# Minibinder replacements against a DUF2505 family protein

The target is a DUF2505 family protein from a Leptospiraceae bacterium.

Target sequence: MKKIQVNQEFEVPLEKLLRAREERYKHLDKFPELKNVHIAEESREGNTLKQVRHIAISESLPQVVATLLPSGADTLVETSTFEETTHVHNFRVVPGGDLDHLFVIEGISKYFEKGDSRSARDYDIKVTSKAFLVSGLVESAIADVYAKQLEKDRKSILNFIEVLEKEAEQGGESES

Starting binder: DREREFEVLRRLLRLAKRLKAELKKDDLDSEERADLLVKAFRKLKKEAKRSGSPDTYEVASALFYALIFEFVFGGGDDDQ

A model of the two together, with the target as the first chain:
Amino acid sequence: MKKIQVNQEFEVPLEKLLRAREERYKHLDKFPELKNVHIAEESREGNTLKQVRHIAISESLPQVVATLLPSGADTLVETSTFEETTHVHNFRVVPGGDLDHLFVIEGISKYFEKGDSRSARDYDIKVTSKAFLVSGLVESAIADVYAKQLEKDRKSILNFIEVLEKEAEQGGESES
Amino acid sequence: DREREFEVLRRLLRLAKRLKAELKKDDLDSEERADLLVKAFRKLKKEAKRSGSPDTYEVASALFYALIFEFVFGGGDDDQ
Repeated sequence: MKKIQVNQEFEVPLEKLLRAREERYKHLDKFPELKNVHIAEESREGNTLKQVRHIAISESLPQVVATLLPSGADTLVETSTFEETTHVHNFRVVPGGDLDHLFVIEGISKYFEKGDSRSARDYDIKVTSKAFLVSGLVESAIADVYAKQLEKDRKSILNFIEVLEKEAEQGGESES
Repeated sequence: DREREFEVLRRLLRLAKRLKAELKKDDLDSEERADLLVKAFRKLKKEAKRSGSPDTYEVASALFYALIFEFVFGGGDDDQ
């Protein structure tokens, strides 16, 4: 397996970070990279939000390339829980079509206050592949790409926080 | 035999490394990157056929999927 840690800080209170994390999906005209994510299942059990998300790889691929994938492999399936009181997110991402031997991404992220209107999120991630003889190479490749995706996600969140701040200045609603 | 299988596996790893480097080049448009992915599939499959063992086909498939993952999620101008 390959383990990575990613620590990210934000110059906003935790409440704004958590809002930006979720509300970006209401602004797909500005955040088109989020359009390939579909919430297939969602339920709430007390303070735990459970989700199953489908991430469509095929929408990012030319058709000729998509036809080369095994059945179901054109989708990633993310299963997750978010604890709304502790702000702990557990997630597992696998290729569709029972292809979890190719790789499994498992992780925990924690969202917390850093004081002085600052917040952070910390990821602990492991990538496991059971691919014969090349598991370490596959694990490292997937982990490297996932770490880059987390940096893109941080930038997306920061861009949306600017949107929230501009709306507050115009409407006077953000002080609550 | 086993020595032939290991030789094919080493070639698969080198081939995948070269294909990854080609996919990361900034001078490619999306159509050229797609053509590289089709080329990668064909080359990895052809190399695995040299041994013909199920294990070499599994390795080739895993390496191809890693390249797909790089294309879908690792693209753009994040290489500075």

All structures and binding outcomes here come from computation, not measurement.

## Design 1: Leu9Val, Arg14Ala, Ser61Asp, Phe73Gln

With valine in place of Leu9, alanine in place of Arg14, aspartate in place of Ser61 and glutamine in place of Phe73, the starting binder's predicted hold tightens. Gln73 trades contacts with target Ile55, Ile57, Leu76 and Lys152 for packing on Val145 and a hydrogen bond to Gln149. Asp61 reaches target Leu99 and Leu102, Val9 adds target Phe132, and position 14 stays off the interface. The pose also shifts, and no replacement can be credited alone. This becomes the reference, the best design so far and the base for further replacements.

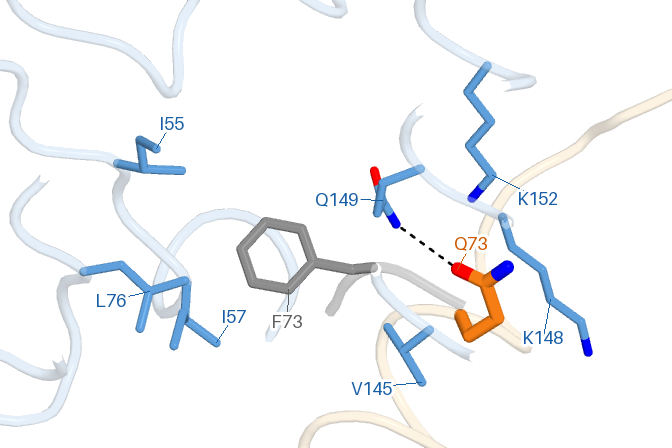
Glutamine (orange) in place of Phe73 (gray), with target residues in blue, including Ile57, Val145 and Gln149. The close-ups each come from a single predicted structure, whose polar contacts are dashed; only those that persist from model to model count as bonds in the text.

## Design 2: Ala62Val, Leu63Phe

The binder bearing valine in place of Ala62 and phenylalanine in place of Leu63 is predicted to stick better than the reference. In helix 3, Val62 keeps target Val138 and adds Leu102, while Phe63 rests against target Val134 and Val138, which leucine only grazes. The larger side chains probably fill this hydrophobic patch better. Both are kept.

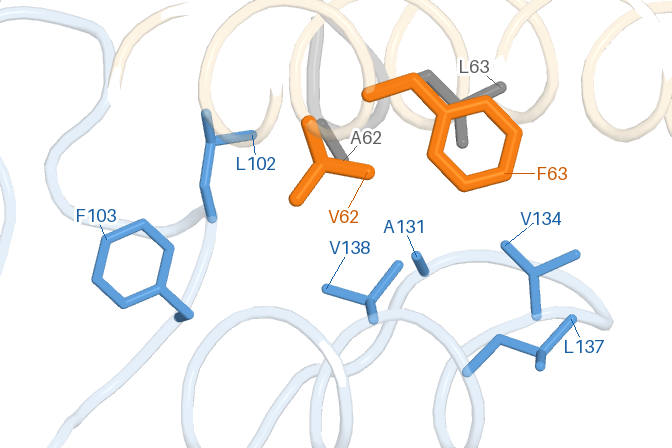
Valine in place of Ala62 and phenylalanine in place of Leu63, with target Leu102, Val134 and Val138.

## Design 3: Val9Ile, Phe64Tyr

When isoleucine in place of Val9 and tyrosine in place of Phe64 enter the reference, predicted binding is greatly weakened. The old residues touch target Phe132 and Leu133, and Leu68 and Leu69, respectively. No reliable complex emerges, so contacts cannot explain the cost of such modest changes. The reference stands.

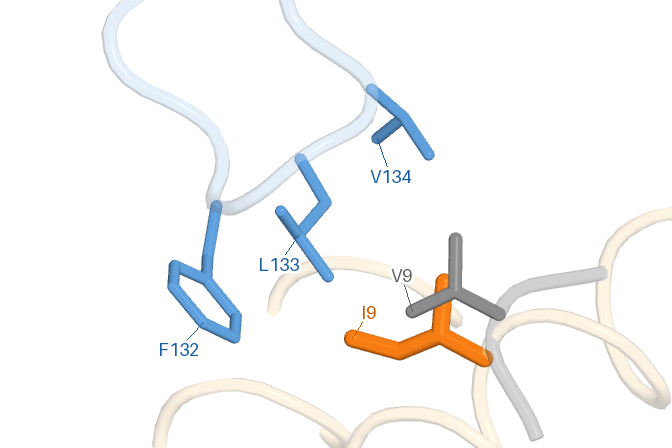
Isoleucine in place of Val9, with target Phe132, Leu133 and Val134.

## Design 4: Phe41Leu, Ile68Val

Leucine in place of Phe41 and valine in place of Ile68 render the binder far less potent in predicted binding. Position 41, in helix 2, lets go of target Leu68, and position 68 leaves target Leu61 and Leu69 for Ile57. Binder Phe64 also loses target Leu68. Poorer coverage of these leucines is a plausible cause, and neither replacement is kept.

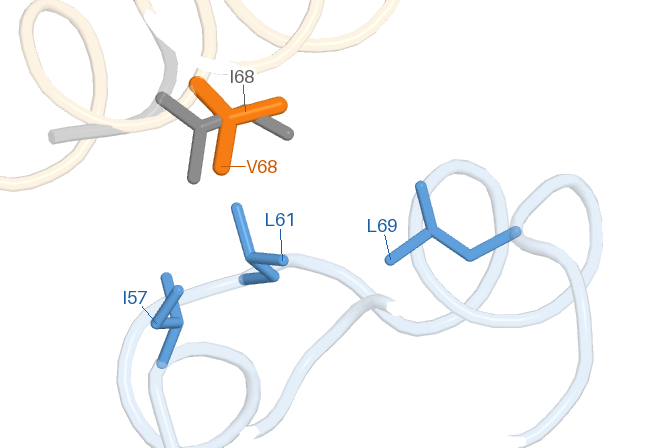
Valine in place of Ile68, with target Ile57, Leu61 and Leu69.

## Design 5: Arg2Val, Phe6Thr, Lys24Trp, Val59Trp

With valine in place of Arg2, threonine in place of Phe6 and tryptophan in place of both Lys24 and Val59, modelled engagement wanes sharply. In the reference, Arg2, Phe6 and Val59 surround target Phe132, and Lys24 lies near the like charge of target Lys148. Disturbing that cluster may outweigh any relief of repulsion, but the new pose is too uncertain to tell. The reference stays.

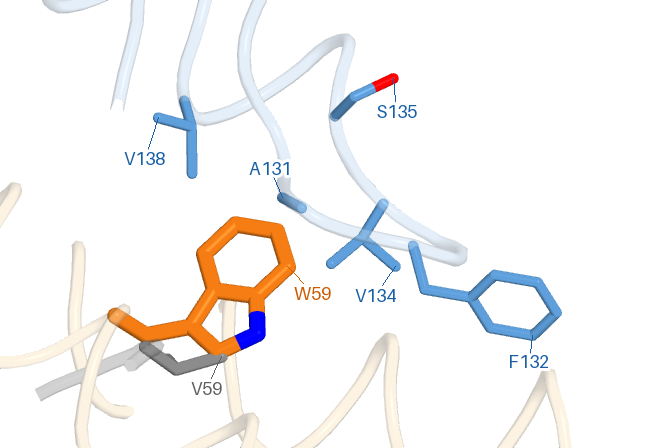
Tryptophan in place of Val59, with target Ala131, Phe132 and Val134.

## Design 6: Asp55Arg, Glu58Asp

With arginine in place of Asp55 and aspartate in place of Glu58, the binder is expected to bind more tightly. Position 55 still lies against target Phe132. Asp58 preserves the hydrogen bond to target His101 and adds packing on His101 and Leu102, suggesting that the shorter acid fits this loop more snugly. Both carry forward.

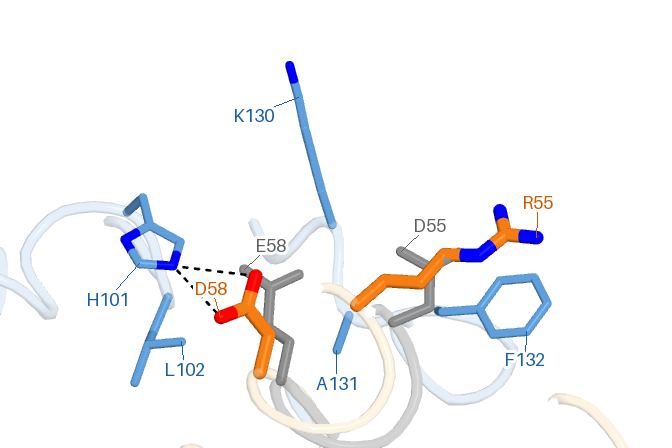
Aspartate in place of Glu58 and arginine in place of Asp55, with target His101, Leu102 and Phe132.

## Design 7: Glu5Asn, Phe69Ile

With asparagine in place of Glu5 and isoleucine in place of Phe69, the computed hold loosens greatly. Asn5 settles against target Phe132, but Ile69 loses target Ile57 and Phe103, retaining only Val145. Isoleucine, branched close to the backbone, may fit this hydrophobic site poorly. Both are dropped.

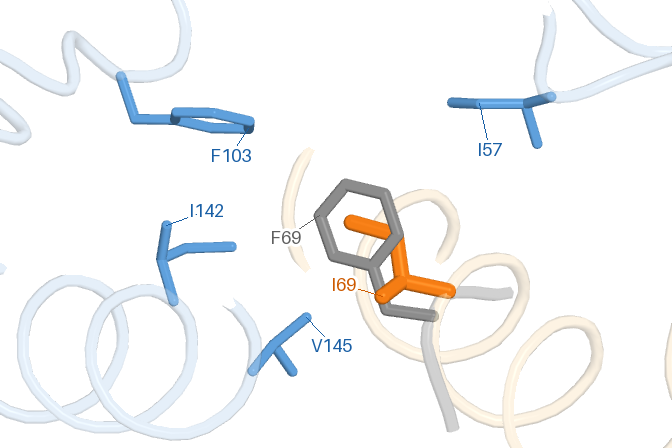
Isoleucine in place of Phe69, with target Ile57, Phe103 and Val145.

## Design 8: Phe64Ile, Ile68Val

The binder bearing isoleucine in place of Phe64 and valine in place of Ile68 is predicted to stick worse than the reference. The old pair covers target Leu61, Leu68 and Leu69, whereas the smaller pair only skims the surface, which probably explains the decline. Neither is kept.

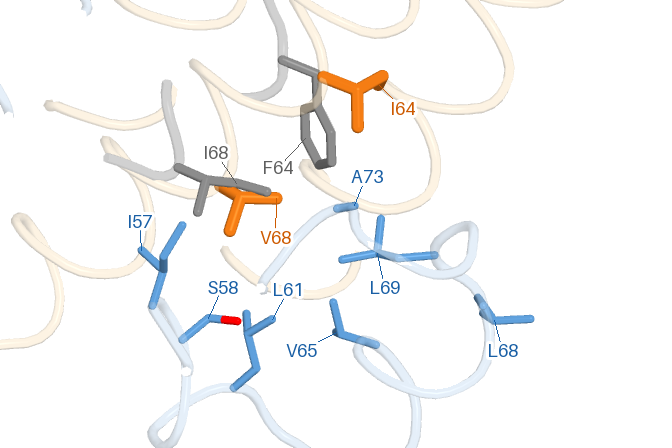
Valine in place of Ile68 and isoleucine in place of Phe64, with target Leu61, Leu68 and Leu69.

## Design 9: Val59Thr, Phe69Glu

When threonine in place of Val59 and glutamate in place of Phe69 are introduced, predicted binding is much weakened. Thr59 exchanges packing on target Ala131, Phe132 and Val134 for a hydrogen bond to the Phe132 backbone. Glu69 loses target Phe103 and merely brushes Ile57 and Val145. Polar groups seem ill suited to one or both of these greasy sites. The reference stands.

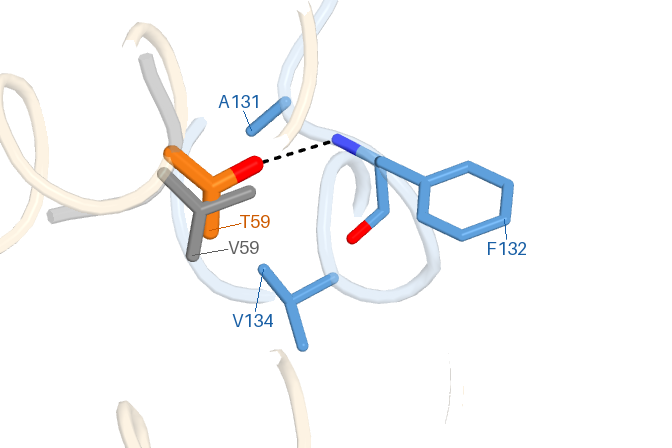
Threonine in place of Val59, with target Ala131, Phe132 and Val134.

## Design 10: Phe71Tyr, Val72Ile

Tyrosine in place of Phe71 and isoleucine in place of Val72 render the binder more potent in predicted binding. Tyr71 keeps a ring against target Leu61 and Pro62. Ile72 retains target Ser60 and also reaches Leu61, so its extra carbon may improve the fit. This is the new reference.

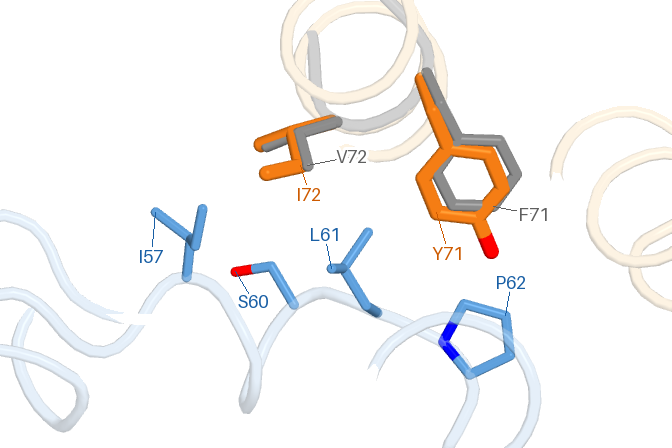
Isoleucine in place of Val72 and tyrosine in place of Phe71, with target Ser60, Leu61 and Pro62.

## Design 11: Arg55Leu, Asp77Glu

With leucine in place of Arg55 and glutamate in place of Asp77, modelled engagement falls steeply. Position 55 loses target Phe132, and position 77, in the binder's tail, loses a faint contact with target Lys152. Binder Val9 also slips from target Phe132 and Leu133 to Val134, so a poorer grip on that loop may be responsible. Both are discarded.

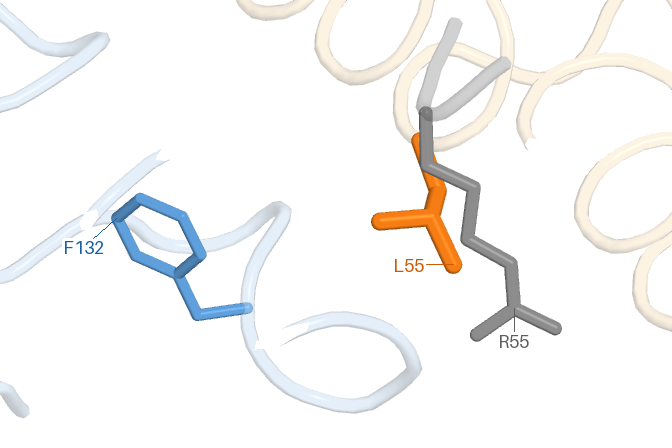
Leucine in place of Arg55, with target Phe132.

## Design 12: Tyr65His, Tyr71Ile

With histidine in place of Tyr65 and isoleucine in place of Tyr71, the binder is expected to bind far less tightly. His65 keeps target Pro95 and Phe103 but loses Ile57, Leu99 and Leu102, and its hydrogen bond moves along the target backbone from Ala73 to Thr75. Ile71 comes away from target Leu61 and Pro62. Either loss could matter, and the reference stays.

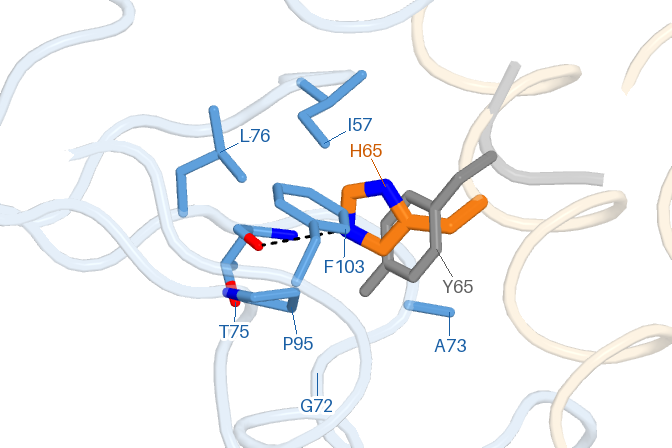
Histidine in place of Tyr65, with target Ala73, Thr75, Pro95 and Phe103.

## Design 13: Glu5Leu, Phe41Asp, Ile72Asn, Gly76Trp

With leucine in place of Glu5, aspartate in place of Phe41, asparagine in place of Ile72 and tryptophan in place of Gly76, the predicted hold loosens greatly. Asp41 abandons target Leu68, and Asn72 swaps packing on target Ser60 and Leu61 for a hydrogen bond to the Ile57 backbone. Leu5 meets target Phe132, while Trp76 finds no lasting partner. Lost hydrophobic packing is the likely cost, and none is kept.

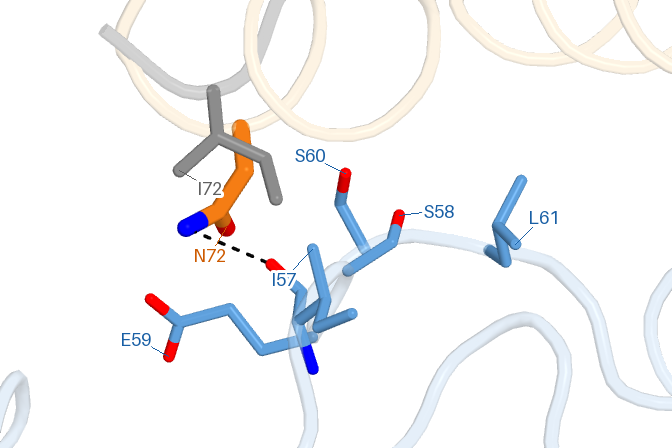
Asparagine in place of Ile72, with target Ile57, Ser60 and Leu61.

## Design 14: Ala16Phe, Phe69Leu

The binder bearing phenylalanine in place of Ala16 and leucine in place of Phe69 is predicted to stick better than the reference. Phe16 gives helix 1 a new contact with target Leu137. Leu69 loses target Leu76 and only grazes Phe103 and Val145, but binder Tyr65 picks up target Leu69 and Leu76. These gains may offset the missing ring. Both replacements carry forward.

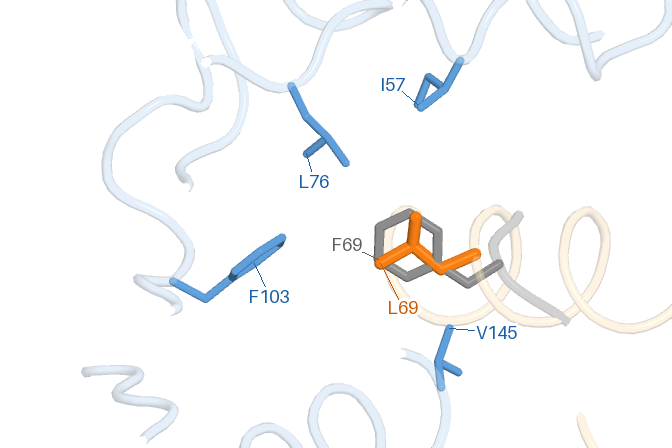
Leucine in place of Phe69, with target Leu76, Phe103 and Val145.

## Design 15: Val9Ile, Ala34Phe, Ile68Trp, Gly76Asp

When the reference takes isoleucine in place of Val9, phenylalanine in place of Ala34, tryptophan in place of Ile68 and aspartate in place of Gly76, predicted binding is greatly weakened. Ile9 keeps the same partners, and Asp76 makes no stable contact. Phe34 adds target Val64 and Val65, and Trp68 adds target Ala73, yet binder Leu37, Val59 and Phe64 lose contacts. The large rings may displace their neighbours, although Ile9, shared with design 3, is also suspect. The reference stands.

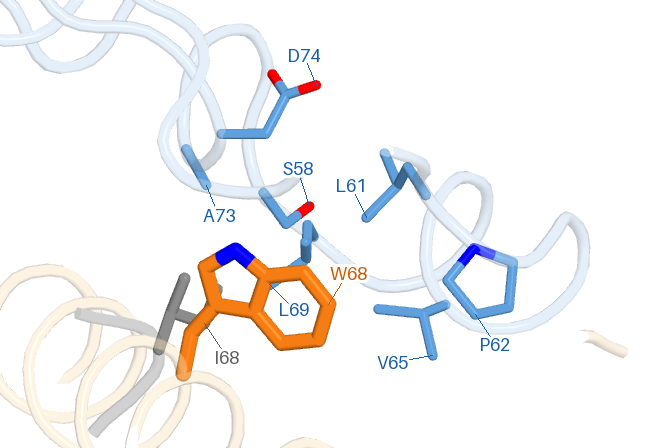
Tryptophan in place of Ile68, with target Leu61, Leu69 and Ala73.

## Design 16: Phe64Ile, Tyr65Ile

Isoleucine in place of both Phe64 and Tyr65 leaves the binder about as potent in predicted binding. Position 64 moves from target Leu68 and Leu69 to Pro70. Ile65 loses tyrosine's hydrogen bonds and keeps only target Ala73, Pro95 and Phe103. Helix 2 may compensate, as Phe41 shifts to target Val65 and Leu69 and binder Lys45 hydrogen-bonds to the backbone of target Leu68. The reference is retained.

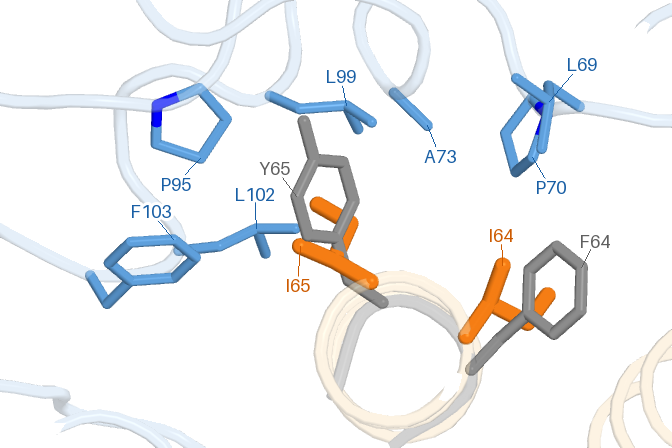
Isoleucine in place of Tyr65 and Phe64, with target Leu69, Pro70, Pro95 and Phe103.

## Design 17: Arg33Lys, Val62Ala, Ile68Ser, Gly76Glu

With lysine in place of Arg33, alanine in place of Val62, serine in place of Ile68 and glutamate in place of Gly76, modelled engagement persists essentially unchanged. Ala62 still touches target Leu102 and Val138, and Ser68 keeps target Leu61 but loses Leu69. Position 33 remains off the interface and position 76 at its fringe. The contacts do not explain why serine is tolerated when designs with Val68 fare worse. None is adopted.

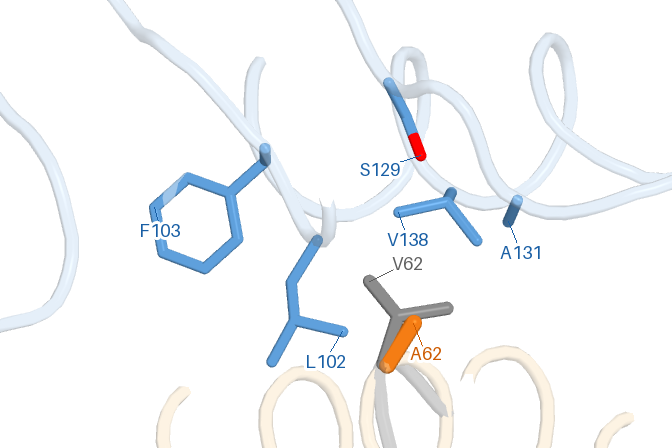
Alanine in place of Val62, with target Leu102, Phe103 and Val138.

## The resulting binder

Design 14 is the best overall, with a confidently modelled interface and far better predicted binding than the start.

Final sequence: DREREFEVVRRLLALFKRLKAELKKDDLDSEERADLLVKAFRKLKKEAKRSGSPRTYDVADVFFYALILEYIQGGGDDDQ

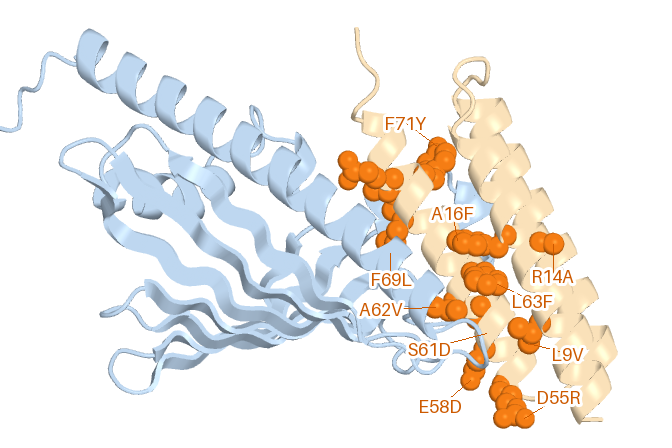
The final complex, with the target pale blue, the binder pale orange and side chains that differ from the start as orange spheres.

## What this target wants

The predictions favor broad hydrophobic coverage centred on binder helix 3. Because every design combines replacements, preferences at single positions are inferences.

The target's stretch from Ala131 to Val138 suits nonpolar binder residues: Phe6, Val9, Leu13, Phe16, Val59 and Phe63, with valine or alanine at 62 and Arg55 alongside. The stretch from target Ile57 to Leu69 suits rings at binder positions 41 and 71 and isoleucine at 72. Binder Phe64, Tyr65 and Ile68 pack well, though each is replaceable in some combination. Leucine or phenylalanine serves at binder position 69. Polar residues fit where binder Asp58 meets target His101 and binder Gln73 meets target Gln149.

The predictions argue against trading packing for polarity at binder positions 41, 59, 69 and 72, even when a hydrogen bond results. They also disfavor designs with tryptophan at 59 or 68, and those with the seemingly mild Ile9, Val68 or Ile69. Added contacts are no guarantee, so each should be weighed against the packing it disturbs elsewhere.